A phenylalanine on a strand, one of several aromatic residues in the site, lies among helices that carry both greasy side chains and arginines. This surface belongs to a SnoaL-like domain-containing protein from Myxococcota, the target for a 66-residue minibinder with two helices. Every structure and binding outcome here is predicted, and none is measured.

Target sequence: MTTDPKSIALAYIDACGRKDLDAVAPLLAQDMRFVGPGNTLTGSKPYLAVLRRLGPVWERSDVKKVFTDGADVCVIYDFVTPTAGSVPIVEWLRVAGGRIVSVTLFFDRVAFKPASDELARRAGS

Starting binder: SFGELTPKEEEILREMLKYVEEVAREVREDPDLKGYSKETLEQPIDIVNEFIDMVYAMFVMKNRMQ

The first variant changes binder glutamate 50 to arginine, in helix 2. The starting design has no reliable placement on the target, so the glutamate's partners are unknown. The variant is less likely to bind, by the model, and is dropped. It cannot be placed either, leaving no contacts to explain why.

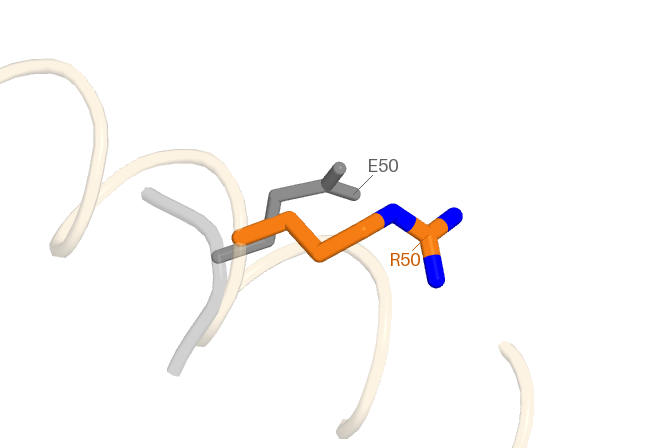
Glutamate 50 to arginine, with the old binder overlaid on the new pose: old side chains are gray, new ones orange and target residues blue, though none is near enough to draw here. Dashes in these pictures mark polar contacts in a single prediction; a bond that most other predictions lack is treated as absent in the text.

Still working from the unplaced start, the next variant takes tyrosine 19 to glutamate and glutamate 26 to aspartate, both in helix 1. It is expected to be a stronger binder and becomes the current lead. Both new side chains form salt bridges with target Arg53, suggesting that charge pairing helps orient the binder, though their separate effects are unknown.

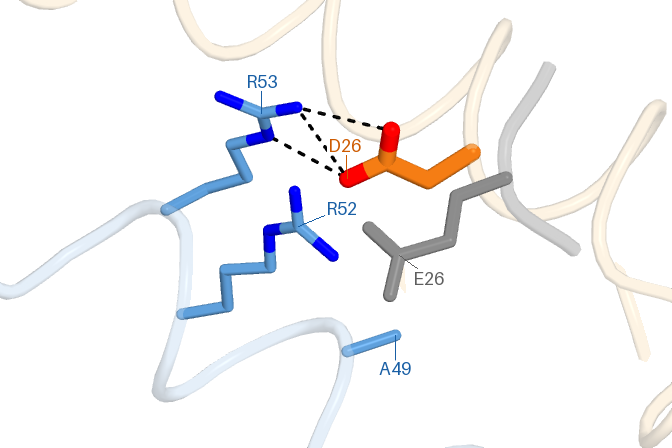
Glutamate 26 to aspartate, with target Ala49, Arg52 and Arg53.

Tyrosine 36 to tryptophan comes with aspartate 53 to serine. The loop tyrosine rests on target Pro46, while the helix 2 aspartate touches target Pro114 and hydrogen-bonds to the backbone of Ala115. Binding is less likely, by the model, and the current lead stays. No dependable pose remains, perhaps because the larger ring fits poorly or the hydrogen bond is lost.

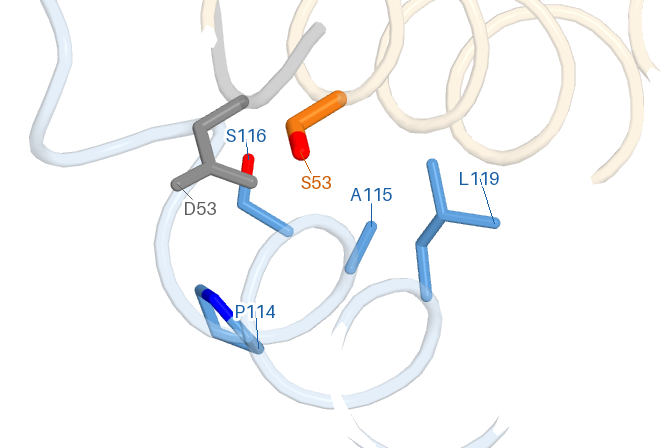
Aspartate 53 to serine, with target Pro114, Ala115, Ser116 and Leu119.

Three substitutions follow: leucine 5 to methionine, aspartate 53 to glutamate and valine 55 to leucine. On the target, the loop leucine meets Arg122, the aspartate Pro114 and Ala115, and the helix 2 valine Phe79. A stronger binder is expected, and all three are carried forward. The methionine keeps target Arg122, the glutamate meets Ala120, and the new leucine lies against Val57 and Thr81. The pose shifts, giving helix 1 a new set of contacts with target Leu119, Arg122 and Ala123, so the gain may reflect the overall seating.

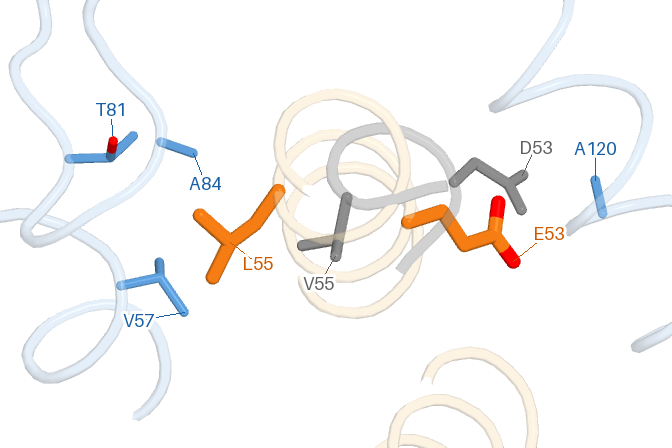
Aspartate 53 to glutamate and valine 55 to leucine, with the old binder overlaid on the new pose, beside target Val57, Thr81, Ala84 and Ala120.

Next come leucine 13 to alanine, aspartate 32 to asparagine and glutamine 43 to tyrosine. The helix 1 leucine sits against target Leu119 and Arg122, the loop aspartate grazes Lys45 and Arg52, and the helix 2 glutamine meets Leu41. This variant is far less likely to bind, by the model, and is discarded. Its placement becomes uncertain. Removing most of the leucine's hydrophobic surface is one plausible cause.

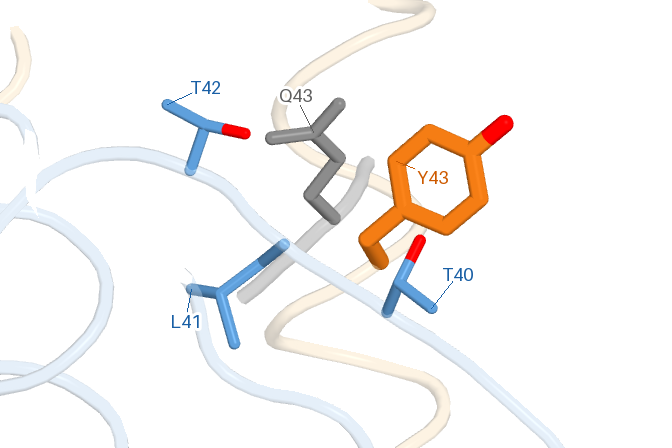
Glutamine 43 to tyrosine, with target Thr40, Leu41 and Thr42.

Another variant changes phenylalanine 2 to methionine and aspartate 46 to tyrosine. The ring, in the binder's opening loop, covers target Pro114, Ala115 and Glu118, while the helix 2 aspartate brushes Asn39. The result is expected to be a weaker binder and is set aside. The tyrosine settles against target Asn39, but the methionine finds no lasting partner, and binder Met61 loses target Ala115. A flat ring may suit that patch better than a flexible chain.

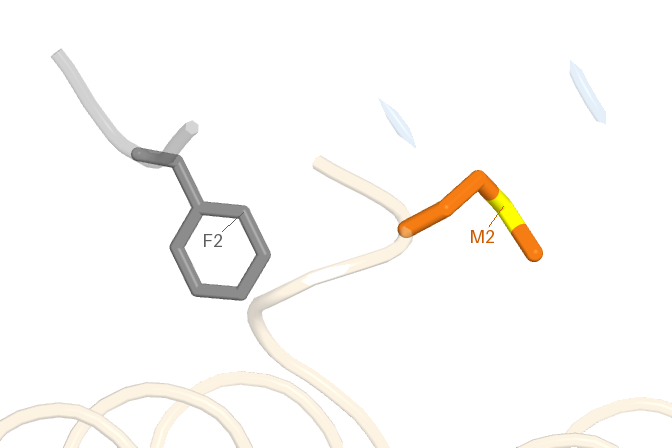
Phenylalanine 2 to methionine, with the old binder overlaid on the new pose and no target residue near enough to draw.

In helix 2, glutamate 50 to asparagine is paired with alanine 57 to valine. The glutamate hydrogen-bonds to target Asn39 and forms a salt bridge with Arg109, and the alanine tucks against target Ala115 and Ser116. By the model, binding becomes much less likely, so neither is kept. The binder has no trustworthy pose. Branched valine may crowd the target helix, although the lost charge could also matter.

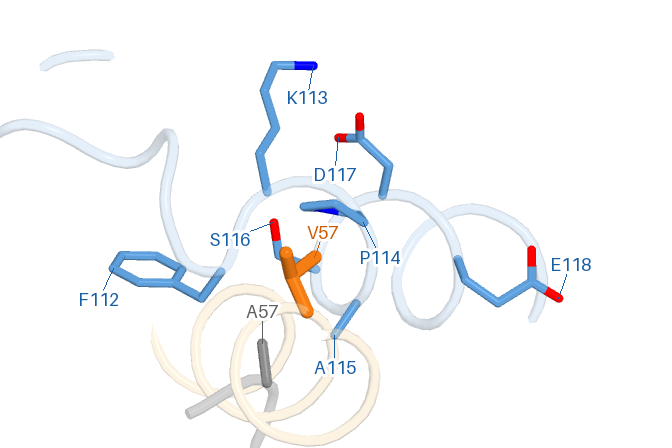
Alanine 57 to valine, overlaid on the earlier design's pose, with target Phe112 through Glu118.

Glutamine 43 to serine and leucine 55 to methionine alter side chains that touch, respectively, target Leu41 and target Val57 and Thr81. A much weaker binder is expected, and the current lead stands. The serine only skims target Asn39 and Thr40, while the methionine keeps the leucine's partners and adds Phe79. Binder Pro44 loses target Pro46, and binder Met58 loses target Thr81, so looser packing nearby may outweigh the additions.

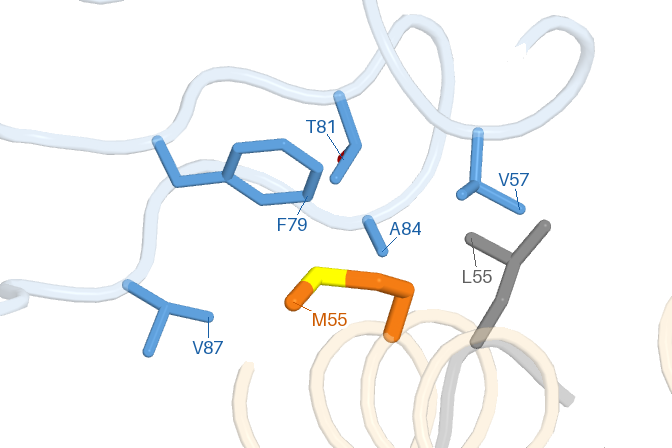
Leucine 55 to methionine, with target Val57, Phe79, Thr81, Ala84 and Val87.

The following variant combines leucine 17 to isoleucine, glutamate 50 to aspartate and phenylalanine 51 to leucine. On the target, the helix 1 leucine touches Ala123, the glutamate Asn39 and Arg109, and the phenylalanine Leu54. The model rates it less likely to bind, and it is dropped. The isoleucine retains target Ala123 and the new leucine adds Val57, but the shorter acid holds only Asn39. Binder Met54 and Met58 also lose target Phe79 and Thr81, respectively, hinting at a poorer fit along helix 2.

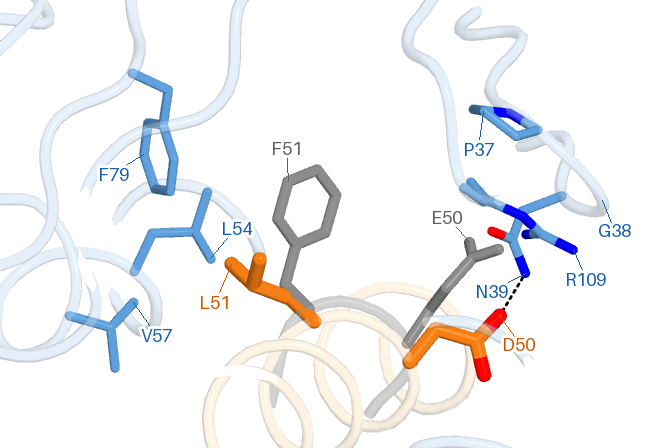
Phenylalanine 51 to leucine and glutamate 50 to aspartate, with target residues including Asn39, Leu54, Val57 and Arg109.

Phenylalanine 2 to glutamate arrives with aspartate 26 to glutamate. The ring lies on target Pro114, Ala115 and Glu118, and the aspartate shares a backbone hydrogen bond with target Arg53. This pair is expected to make a far weaker binder and is rejected. No clear pose emerges. An acid in place of the ring probably sacrifices packing and may repel target Glu118.

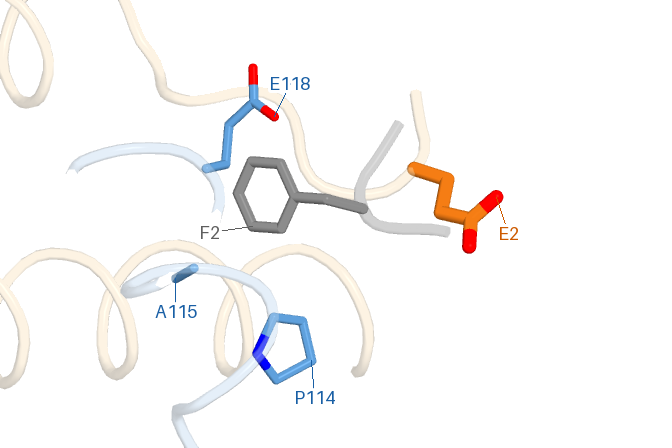
Phenylalanine 2 to glutamate, overlaid on the earlier design's pose, with target Pro114, Ala115 and Glu118.

A single substitution, glutamate 50 to phenylalanine, replaces the polar partner of target Asn39 and Arg109. The variant is more likely to bind, by the model, and takes over as the current lead. The ring nestles against target Pro37, Phe107 and Arg109, while binder Val27 gains target Arg53 and binder Lys62 gains target Ala84. Nonpolar packing seems worth more here than a salt bridge, whose charges must give up water to pair.

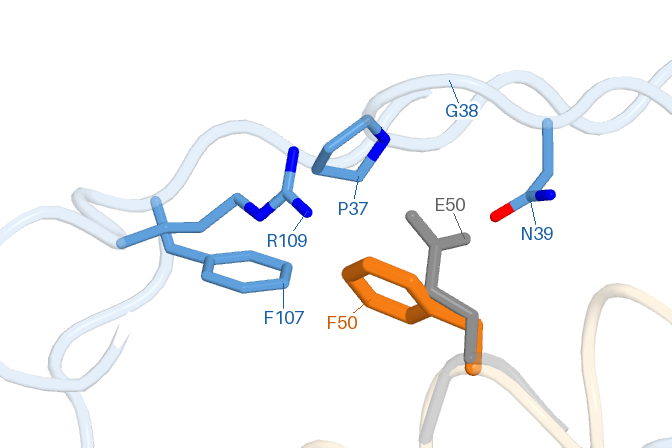
Glutamate 50 to phenylalanine, with target Pro37, Gly38, Asn39, Phe107 and Arg109.

Methionine 5 to glutamine changes the loop residue resting on target Arg122. The prediction is a much weaker binder, so methionine stays. Glutamine hardly reaches the arginine, and binder Met16, Phe50 and Phe51 lose target Leu119, Pro37 and Trp58, respectively. Because the side chains are similar in size, the likely difference is polarity: methionine better suits the hydrocarbon stem of an arginine.

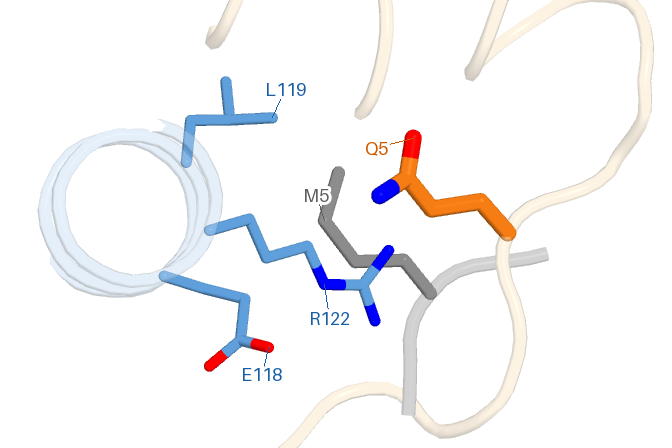
Methionine 5 to glutamine, with target Glu118, Leu119 and Arg122.

Leucine 13 to tyrosine is tried with phenylalanine 50 to leucine. The old leucine contacts target Leu119 and Arg122, and the ring contacts Pro37, Phe107 and Arg109. The model finds binding less likely, leaving the current lead in place. The tyrosine lacks the contact with target Arg122, and the new leucine misses Pro37. Shape may matter as well as greasiness, though either substitution could be responsible.

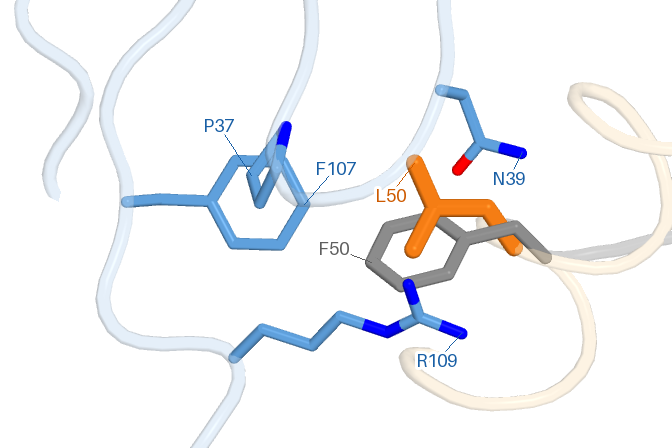
Phenylalanine 50 to leucine, with target Pro37, Asn39, Phe107 and Arg109.

Within helix 2, proline 44 to valine accompanies leucine 55 to valine. The proline touches target Leu41 and Pro46, and the leucine Val57 and Thr81. Expected to be a stronger binder, this variant becomes the current lead. Both valines keep those partners, and binder Val44 adds target Ala49 and Val50. Broader packing and a backbone freed of proline could explain the gain, but neither substitution is tested alone.

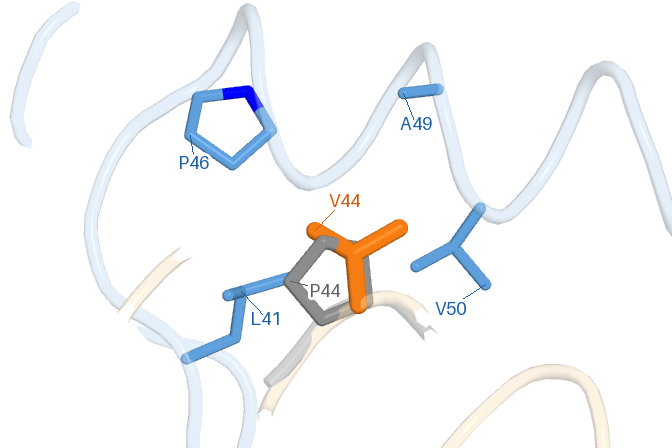
Proline 44 to valine, with target Leu41, Pro46, Ala49 and Val50.

Then come glutamate 19 to methionine, aspartate 26 to glutamate and aspartate 46 to glutamate. Binder Glu19 now has no consistent partner, and the aspartates only graze target Arg53 and Asn39, respectively. The variant is about as likely to bind, by the model, and is not adopted. Binder Met19 reaches target Pro56 and binder Glu26 pairs with target Arg53, but contacts with target Thr83 and Ala84 are lost, possibly offsetting them.

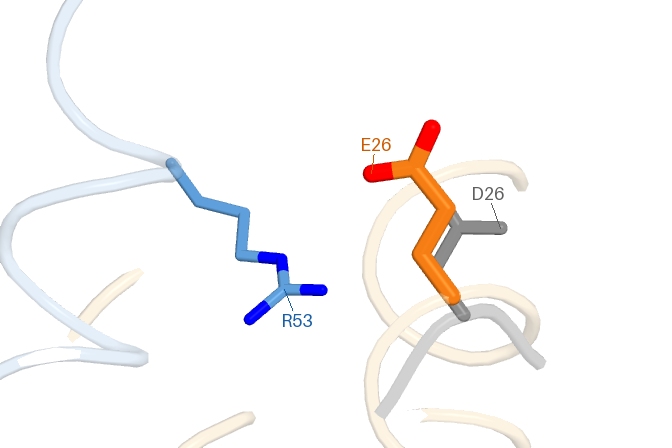
Aspartate 26 to glutamate, with target Arg53.

Aspartate 26 to glutamate is also tried alone, starting from the same glancing contact with target Arg53. Expected binding strength is essentially unchanged, and aspartate stays. The longer acid again forms the salt bridge, whose benefit may be cancelled by competition from water and lost flexibility.

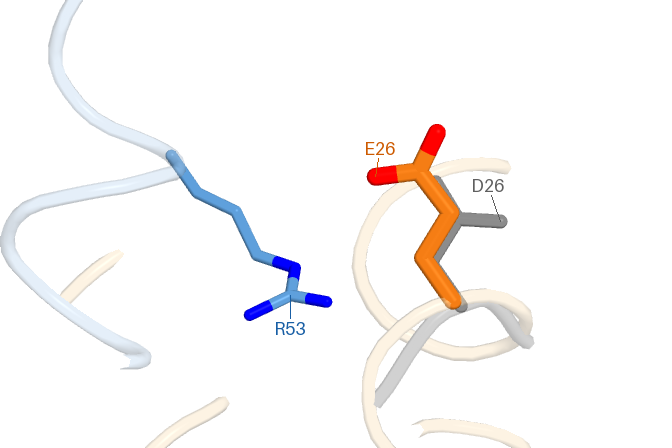
Aspartate 26 to glutamate, shown beside target Arg53.

The best design overall is the variant that introduced binder Val44, and it is far more likely to bind than the start, by the model. It carries Met5, Glu19, Asp26, Val44, Phe50 and Glu53, with position 55 back at valine, and its interface is confidently predicted.

Final binder: SFGEMTPKEEEILREMLKEVEEVARDVREDPDLKGYSKETLEQVIDIVNFFIEMVYAMFVMKNRMQ

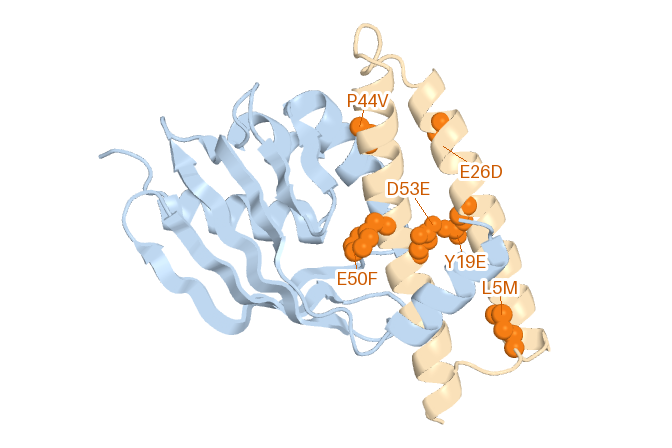
The whole final complex, with the target pale blue, the binder pale orange and side chains that differ from the start as orange spheres.

For this target, the predictions favor a long hydrophobic face on helix 2. Binder Val44, Ile47 and Val48 cover the region around target Leu41 and Val50. Binder Phe51, Met54, Val55, Met58 and Met61 spread across target Leu54, Val57, Phe79 and Phe112. The best-isolated preferences are an aromatic ring at binder position 50, against target Phe107 and Arg109, and a nonpolar chain at position 5, against target Arg122. Combined substitutions more tentatively support keeping binder Phe2, Leu13 and a small Ala57.

Binder Asp30 and Asp32 supply acids for the patch at target Arg52 and Arg53, although an extra salt bridge from position 26 brings no predicted gain. The predictions argue against making the hydrophobic anchors polar, trimming them, or adding bulk where the binder lies close to target Ala115.